# Comparing antibody variants against a zinc ribbon protein

The target is a zinc ribbon domain-containing protein from Burkholderiales.

Target sequence: MKIKSITNQHRRDFTAVYECQHCGHEQKGDGYDDAYFHEKVIPAMKCASCGKDGNEVTSVPSVPAHAVL

Starting antibody Fv, with VH and VL each numbered sequentially: VH: QVQLVQSGAEVKKPGASVKVSCKASGYTFTNYRINWMRQAPGQGLEWMGWILVPEGYAKYADKFQGRVTFTLDTSISTAYMELSRLRSDDTAVYYCARGDNYGAEGADYWGQGTLVTVSS VL: DVVMTQSPLSLPVTLGQPASISCRSSQSLVLSDGDTYLHWYLQKPGQSPQLLIYKVSNRASGVPDRFSGSGSGTDFTLKISRVEAEDVGVYYCMQNRLGRPTFGQGTKLEIK

The predicted pose of the binder on its target:
């Protein structure tokens, strides 16, 4: 999943609409505004519609994170 | 037939730690978060935090930050709550409860509760 | 933290009569998606809490239609149109704004 929009925020806690990079499905979720949540948790979120996460989306070849995973 | 079965009652001394288990069945464990609540004798409900399944990301209530840890064993559909540096006012029934990943539908299934008694 | 305040804290009711429980939040519970994450639970004597109402007015599965929820913003109400003996217990409201739930103090419903 990726963040489409932040719907509410207080300090580091937020709610968002997440969008699936694979099928475009949108789903609501909680979040925390730090590097770990953005870099590790969000990419591992599974789409409720297609079941894929952000690591299953094809990326540009050079040195993408999931090419080294 | 969603079911959350918790570990048995425990008696602890001040300064010790307790670890409560919550075994889930009857649903896809990885599709829901696990919430943890407690209830002191004769008192109301208090939210302690939740953990995302399977990601293992936990959010803790400020009161418990630094004393509580949530963990998972997804191979046996089990969540754990460990509370350290126990005090007498930690005497309570501890509950796990399933919730959707946004809290839109509330915590719909609860464990039976685990009594933790902290006494010198 | 969002503070949830219930009234009354004790509610003696005659069987077959209506009951009403109030819950107020210290902040608006409306999110930008237009939804309000206010839930109601019943804890019967000796039991775990059970979900009654989610998102203000939606009855959970198996909950009788004599239970209804209403309200908006900061003021919410749970109503029981005709109290039955099985309705005895403690009722809690809970908010889930920004993924940090808090509960009201509870309202103990008893049969007179």
């Amino acid at each position: 999943m990726k963040i489409k929009s932040i719907t509410n925020q207080h300090r580091r806690d937020f709610t968002a609409v997440y969008e699936c990079q694979h099928c475009g499905h949108e789903q609501k979720g909680d979040g925390y505004d730090d590097a770990y949540f953005h870099e590790k948790v969000i990419p591992a979120m599974k789409c409720a519609s297609c079941g894929k996460d952000g690591n299953e989306v094809t990326s540009v070849p050079s040195v993408p994170a999931h090419a080294v995973l | 037939q969603v079911q959350l079965v918790q570990s048995g009652a425990e008696v602890k001394k001040p300064g010790a730690s307790v670890k409560v288990s919550c075994k889930a069945s009857g649903y896809t464990f990885t599709n829901y978060r696990i919430n943890w609540m407690r209830q002191a004798p004769g008192q109301g409900l208090e939210w302690m935090g939740w953990i995302l399944v399977p990601e293992g990301y936990a959010k803790y209530a400020d009161k418990f930050q630094g004393r509580v840890t949530f963990t998972l064993d997804t191979s046996i559909s089990t969540a754990y709550m460990e509370l350290s540096r126990l005090r007498s006012d930690d005497t309570a029934v501890y509950y796990c409860a399933r919730g959707d990943n946004y809290g839109a539908e509330g915590a719909d299934y609860w464990g039976q509760g685990t009594l933790v008694t902290v006494s010198s | 933290d969002v503070v949830m305040t219930q009234s009354p804290l004790s509610l003696p009711v005659t069987l077959g009569q209506p009951a009403s429980i109030s819950c107020r939040s210290s902040q608006s519970l409306v999110l930008s998606d237009g939804d309000t994450y206010l839930h109601w639970y019943l804890q019967k004597p000796g039991q775990s809490p059970q979900l009654l109402i989610y998102k203000v007015s939606n009855r959970a599965s198996g909950v009788p239609d004599r239970f209804s929820g209403s309200g908006s913003g900061t003021d919410f109400t749970l109503k029981i149109s005709r109290v039955e003996a099985e309705d005895v217990g403690v009722y809690y409201c809970m908010q889930n704004r920004l993924g940090r739930p808090t509960f009201g103090q509870g309202t103990k419903l008893e049969i007179k």

All structures and outcomes here are computed predictions about the interface, and none has been tested by experiment.

## 1. VH Y57S + Y102E

Problem: What happens to the starting design when Y57S + Y102E replaces tyrosines in CDR-H2 and CDR-H3?

Solution: The variant is far inferior by the score. In the starting design, VH Tyr57 rests against the target's helical Tyr36, Phe37 and Val41, while VH Tyr102 lies over its strand residues Lys28 and Gly29. The variant cannot be placed reliably. Serine is probably too small to cover the hydrophobic patch, and glutamate brings negative charge near target Asp30, but their effects are not separated here.

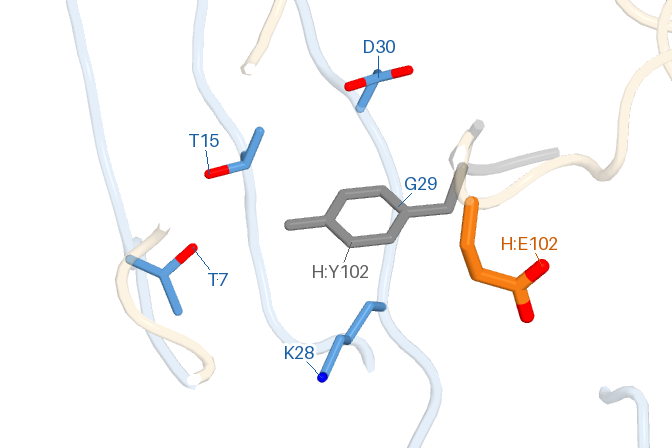
VH Y102E is laid onto the earlier pose, with the old side chain gray, the new one orange, and target residues including Lys28, Gly29 and Asp30 blue. Each close-up shows one of several predicted models, with close polar atoms joined by dashes; the text follows the consensus of the predictions, so the two can differ.

## 2. VH Y102D

Problem: How does Y102D, a single acidic swap in CDR-H3, compare with the start?

Solution: By the score, it is far inferior. VH Tyr102 covers target Lys28 and Gly29, whereas the aspartate variant has no dependable pose. A short, charged side chain is probably a poor cover for this strand, especially beside target Asp30.

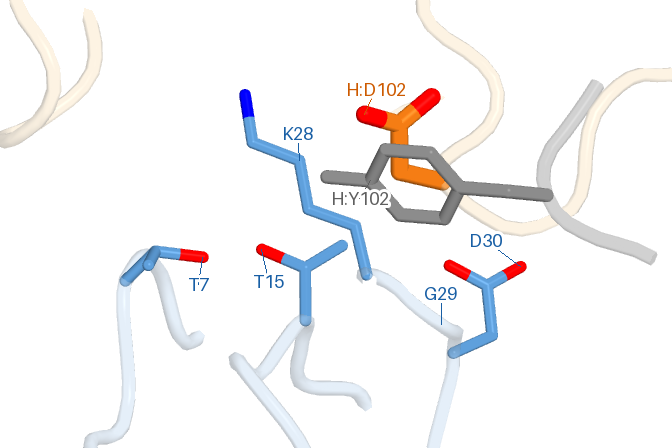
VH Y102D is shown with target Thr7, Thr15, Lys28, Gly29 and Asp30.

## 3. VH N101D

Problem: What does N101D do, changing charge but hardly shape in CDR-H3?

Solution: It makes the design far inferior by the score. VH Asn101 only grazes target Asp30, yet with aspartate there the antibody's placement becomes uncertain. Repulsion between the two acids is a plausible cause, so even a marginal contact may restrict which charge fits.

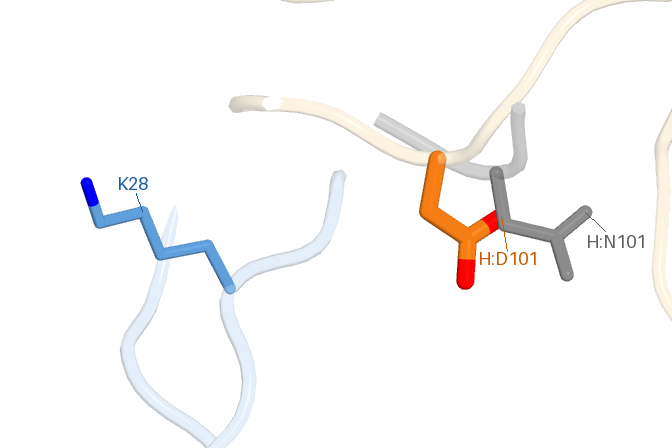
VH N101D is overlaid on the earlier pose, with target Lys28 drawn.

## 4. VH R33D

Problem: How does the design respond to R33D, a charge reversal in CDR-H1?

Solution: The result is far inferior by the score. VH Arg33 forms a salt bridge with target Asp30. No trustworthy pose emerges for the variant, but the swap presumably turns an attraction into a repulsion.

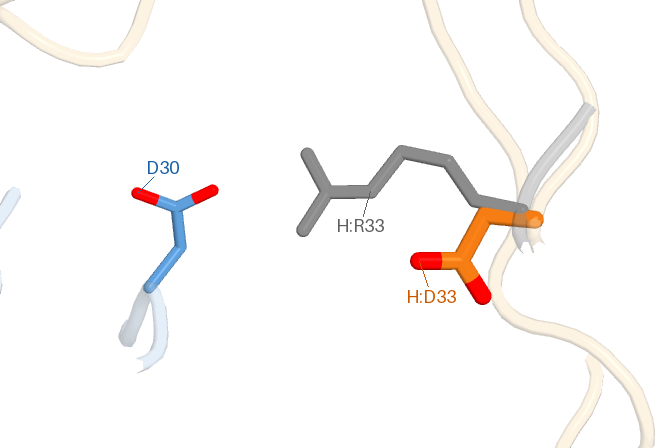
VH R33D is superimposed on the earlier pose beside target Asp30.

## 5. VL L31K + S32T

Problem: Where does the CDR-L1 pair L31K + S32T rank?

Solution: It is inferior by the score, so the start remains the running best. VL Leu31 leans on target Asn8, and VL Ser32 sits against target Thr7, hydrogen bonding to its backbone. The new residues' contacts are too uncertain to read. Lysine's charge or threonine's extra methyl group could disturb this fit, and neither can be singled out.

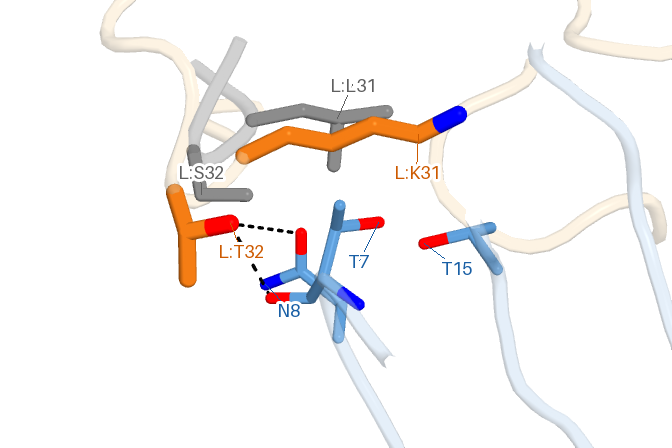
VL L31K + S32T appears with target Thr7, Asn8 and Thr15.

## 6. VH Y102F

Problem: What follows when Y102F removes a hydroxyl group from CDR-H3?

Solution: This variant is superior by the score and becomes the running best. Where tyrosine touches target Lys28 and Gly29, VH Phe102 nestles against Tyr18, Gln27 and Gly29, and its backbone hydrogen bonds to that of target Asp30. The less polar ring may let the loop settle closer to the strand. Elsewhere, VH Tyr57 gains packing and a hydrogen bond with target Asp34, while VL Asp33 loses its salt bridge to target Lys28.

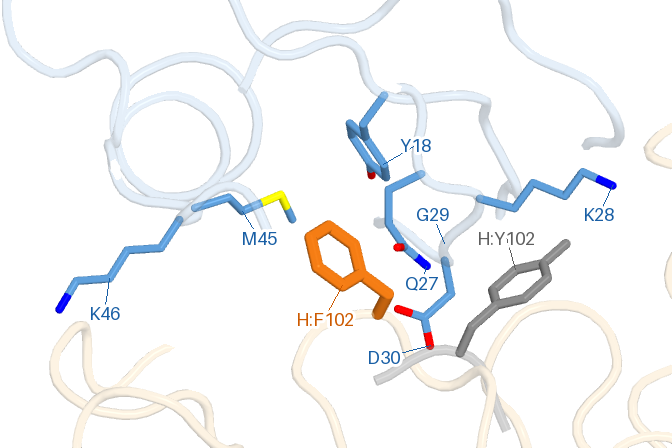
VH Y102F is shown among target residues including Tyr18, Gln27, Gly29 and Asp30.

## 7. VL L98Y

Problem: With VH Y102F carried forward, how does L98Y in CDR-L3 fare?

Solution: It is inferior to the running best by the score. VL Leu98 contacts target Asn8, Asp13, Phe14 and Thr15, and tyrosine extends that reach to Gln9 and His10. VH Phe102 also picks up target Met1, while VH Tyr57 stops packing against target Asp34. These contacts do not clearly explain the decline, though the rigid, more polar ring may fit less comfortably than leucine.

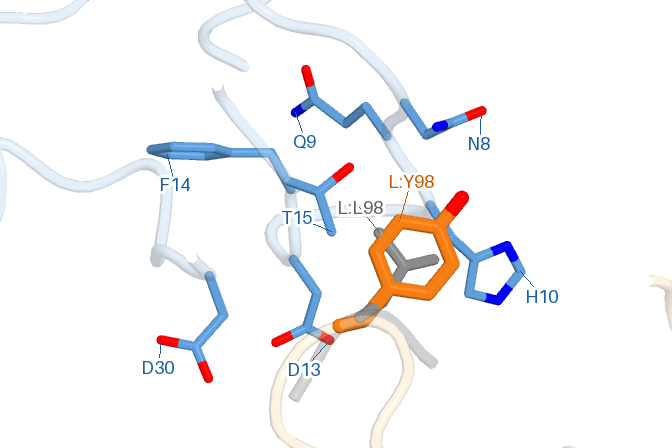
VL L98Y is drawn with target residues including Asn8, Gln9, His10, Asp13 and Phe14.

## 8. VH L52W

Problem: What is the effect of enlarging a CDR-H2 side chain with L52W?

Solution: The two designs are about level by the score, and leucine stays. VH Leu52 touches target Val41, while tryptophan reaches both Val41 and Phe37. This helical patch seems to accept either hydrophobic residue, with no evident reward for the added bulk.

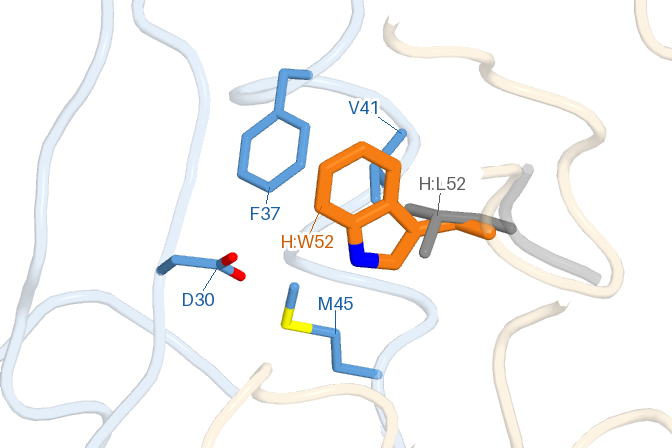
VH L52W appears with target Asp30, Phe37, Val41 and Met45.

## 9. VH R33A + Y57L

Problem: How does R33A + Y57L, spanning CDR-H1 and CDR-H2, compare with the running best?

Solution: The pair is far inferior by the score. In the running best, VH Arg33 pairs with target Asp30, and VH Tyr57 contacts target Tyr32, Asp34, Tyr36, Phe37 and Val41. The variant has no reliable placement. Alanine cannot form a salt bridge, and leucine lacks both the ring and the hydroxyl of tyrosine, so either swap could contribute.

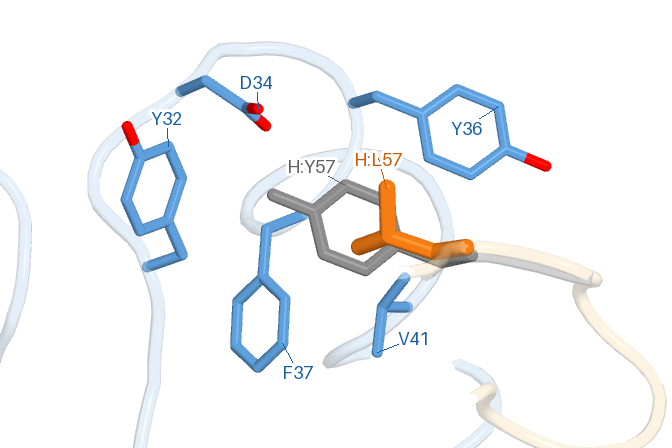
VH Y57L is laid onto the earlier pose near target Tyr32, Asp34, Tyr36, Phe37 and Val41.

## 10. VH T30W

Problem: What comes of placing a large ring in CDR-H1 with T30W?

Solution: By the score, the swap is inferior. VH Thr30 has no consistent target contact, whereas tryptophan meets target Lys46. VH Pro54, Glu55 and Phe102 gain contacts with target Lys46, Met45 and Thr15, respectively. However, VH Tyr57 loses target Tyr32 and Asp34, including the hydrogen bond. The ring may shift the antibody into a less favorable fit despite the new contacts.

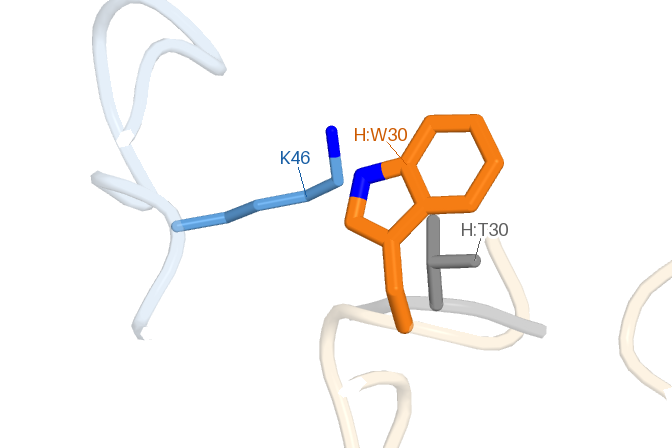
VH T30W is shown near target Lys46, with the old binder laid onto the new pose.

## 11. VH W50H

Problem: How does W50H, which puts a smaller, more polar ring in CDR-H2, rank?

Solution: It is superior by the score and joins VH Y102F in the running best. Both tryptophan and histidine only brush target Asp30 in this comparison, so the contacts leave the gain unexplained. Histidine might better suit the charged surroundings of that aspartate.

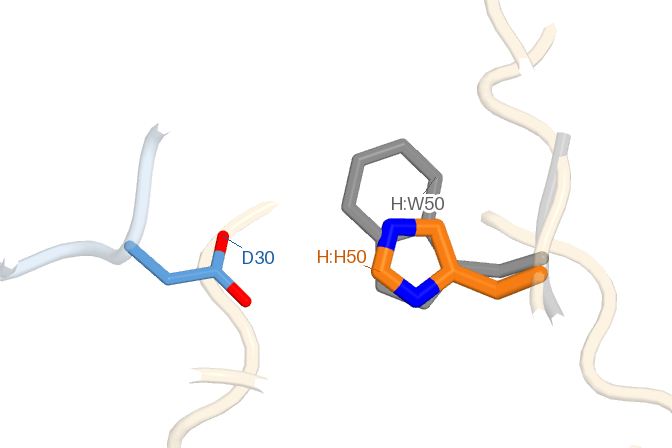
VH W50H is pictured beside target Asp30.

## 12. VH R33Y

Problem: What happens when R33Y trades charge for an aromatic ring in CDR-H1?

Solution: The score marks this variant as far inferior. Tyrosine cannot reproduce the salt bridge from VH Arg33 to target Asp30, and no convincing pose results. Since a large neutral residue fares badly, as aspartate does, arginine's positive charge and reach probably matter more than bulk alone.

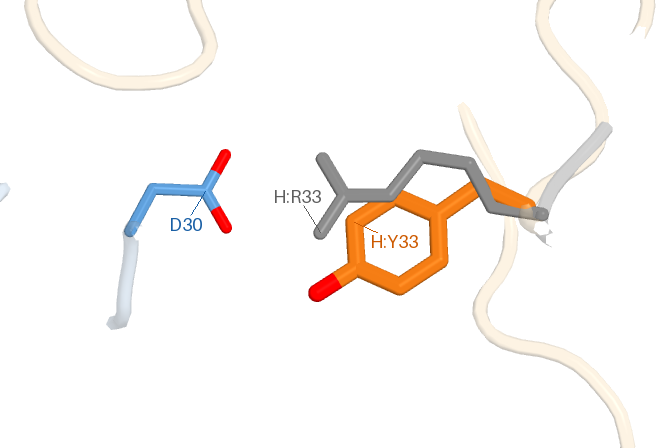
VH R33Y is overlaid on the earlier pose next to target Asp30.

## 13. VH F102L

Problem: How does an aliphatic side chain compare with an aromatic one when F102L alters CDR-H3?

Solution: Leucine is inferior by the score. VH Phe102 lies against target Tyr18, Gln27 and Gly29. Leucine keeps the latter two and adds Lys28, but gives up Tyr18 and the backbone hydrogen bond to target Asp30. VH Glu55 meanwhile gains target Val41. Tyrosine at VH 102 also lacks that bond, suggesting that a flat, wholly nonpolar ring positions the loop best.

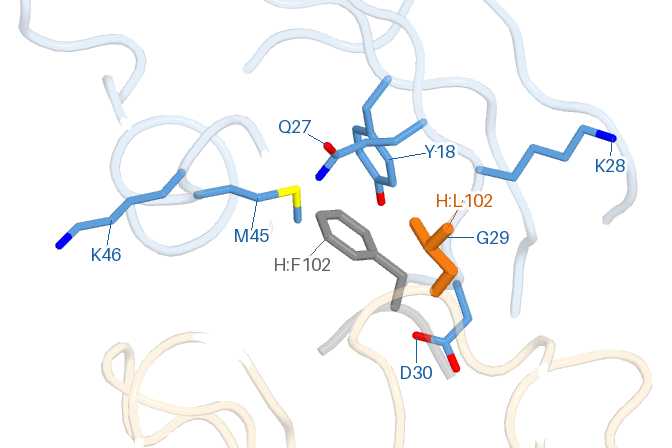
VH F102L appears among target residues including Tyr18, Gln27, Lys28, Gly29 and Asp30.

## 14. VL L98P

Problem: What does L98P in CDR-L3 do to the running best?

Solution: It yields a design that is inferior by the score. In the running best, VL Leu98 fits against target Asn8, His10, Asp13 and Phe14. Proline merely skims Asn8, Asp13, Phe14 and Thr15, probably because it is too compact, and it may also constrain the loop. Together with L98Y, this suggests a preference for a medium-sized hydrophobic side chain.

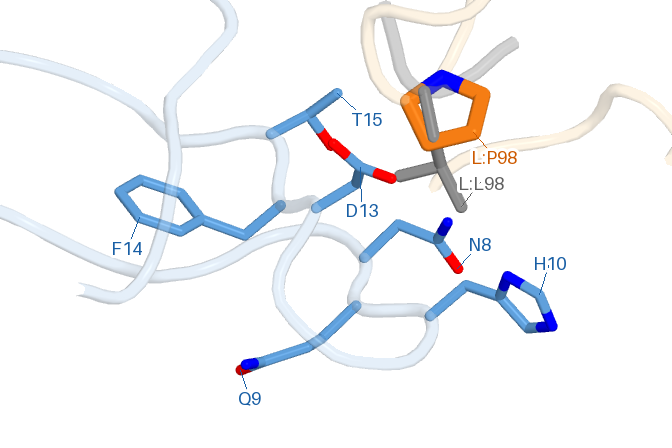
VL L98P is shown with target Asn8, Gln9, His10, Asp13, Phe14 and Thr15.

## 15. VH P54N + VL L31T

Problem: How does VH P54N + VL L31T fare, adding polar residues to CDR-H2 and CDR-L1?

Solution: The combination is far superior by the score, and both swaps are kept. VH Pro54 makes no lasting target contact, but asparagine hydrogen bonds to the backbone of target Ala44, in a helix. VL Leu31 contacts target Asn8 and Thr15, whereas threonine only grazes Asn8. VH Glu55 gains target Val41 and Met45, and VH Tyr57 loses its hydrogen bond to target Asp34. The new bond and a freer CDR-H2 backbone could explain the gain, but neither swap is tested alone.

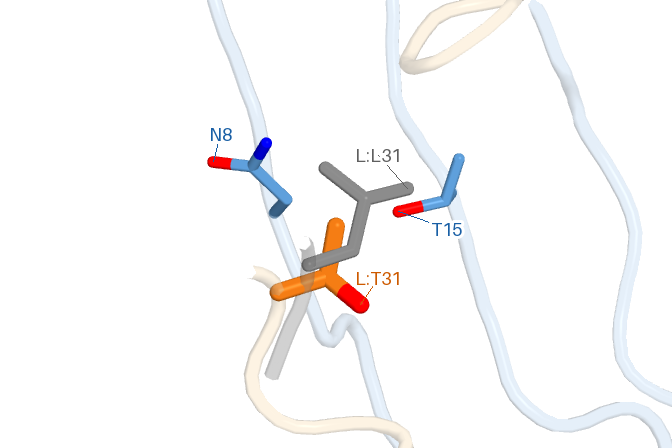
VL L31T is drawn with target Asn8 and Thr15.

## The resulting design

The overall best carries VH W50H + P54N + Y102F and VL L31T. It is far superior to the start by the score, and its interface is predicted with confidence.

Final sequence: VH: QVQLVQSGAEVKKPGASVKVSCKASGYTFTNYRINWMRQAPGQGLEWMGHILVNEGYAKYADKFQGRVTFTLDTSISTAYMELSRLRSDDTAVYYCARGDNFGAEGADYWGQGTLVTVSS VL: DVVMTQSPLSLPVTLGQPASISCRSSQSLVTSDGDTYLHWYLQKPGQSPQLLIYKVSNRASGVPDRFSGSGSGTDFTLKISRVEAEDVGVYYCMQNRLGRPTFGQGTKLEIK

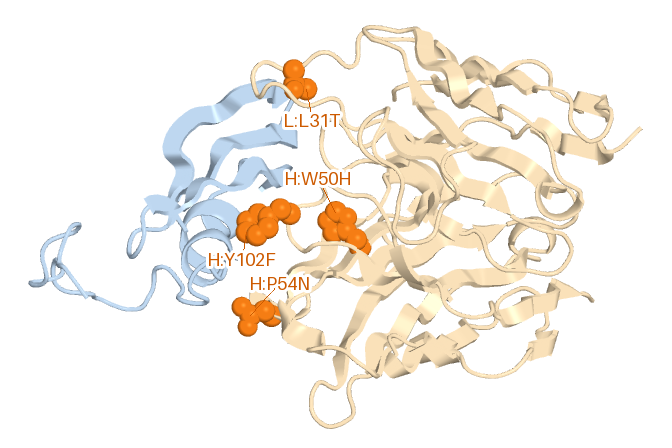
The whole final complex shows the target in pale blue and the binder in pale orange, with side chains that differ from the start as orange spheres.

## What this target wants from a binder

The predictions favor complementary charges along the target's strands: VH Arg33 for target Asp30, VH Lys59 and VL Arg100 for target Asp13, and VL Asp35 for target Lys28. Of these, only VH Arg33 is probed by swaps.

For packing, they favor phenylalanine at VH 102 against target Tyr18, Gln27 and Gly29, and leucine at VL 98 against target Asn8, Asp13 and Phe14. VH Tyr57 covers target Tyr36, Phe37 and Val41, although it is only ever replaced in paired swaps. VH Asn54, VH Phe102 and VL Ser32 supply hydrogen bonds to the target's backbone. Histidine is preferred to tryptophan at VH 50, and VH Asn54 and VL Thr31 are favored as a pair.

The predictions argue against acids at VH 33, 101 or 102, loss of VH Arg33, tryptophan at VH 30, and tyrosine or proline at VL 98. Larger side chains that simply touch more of the target bring no predicted advantage in these variants.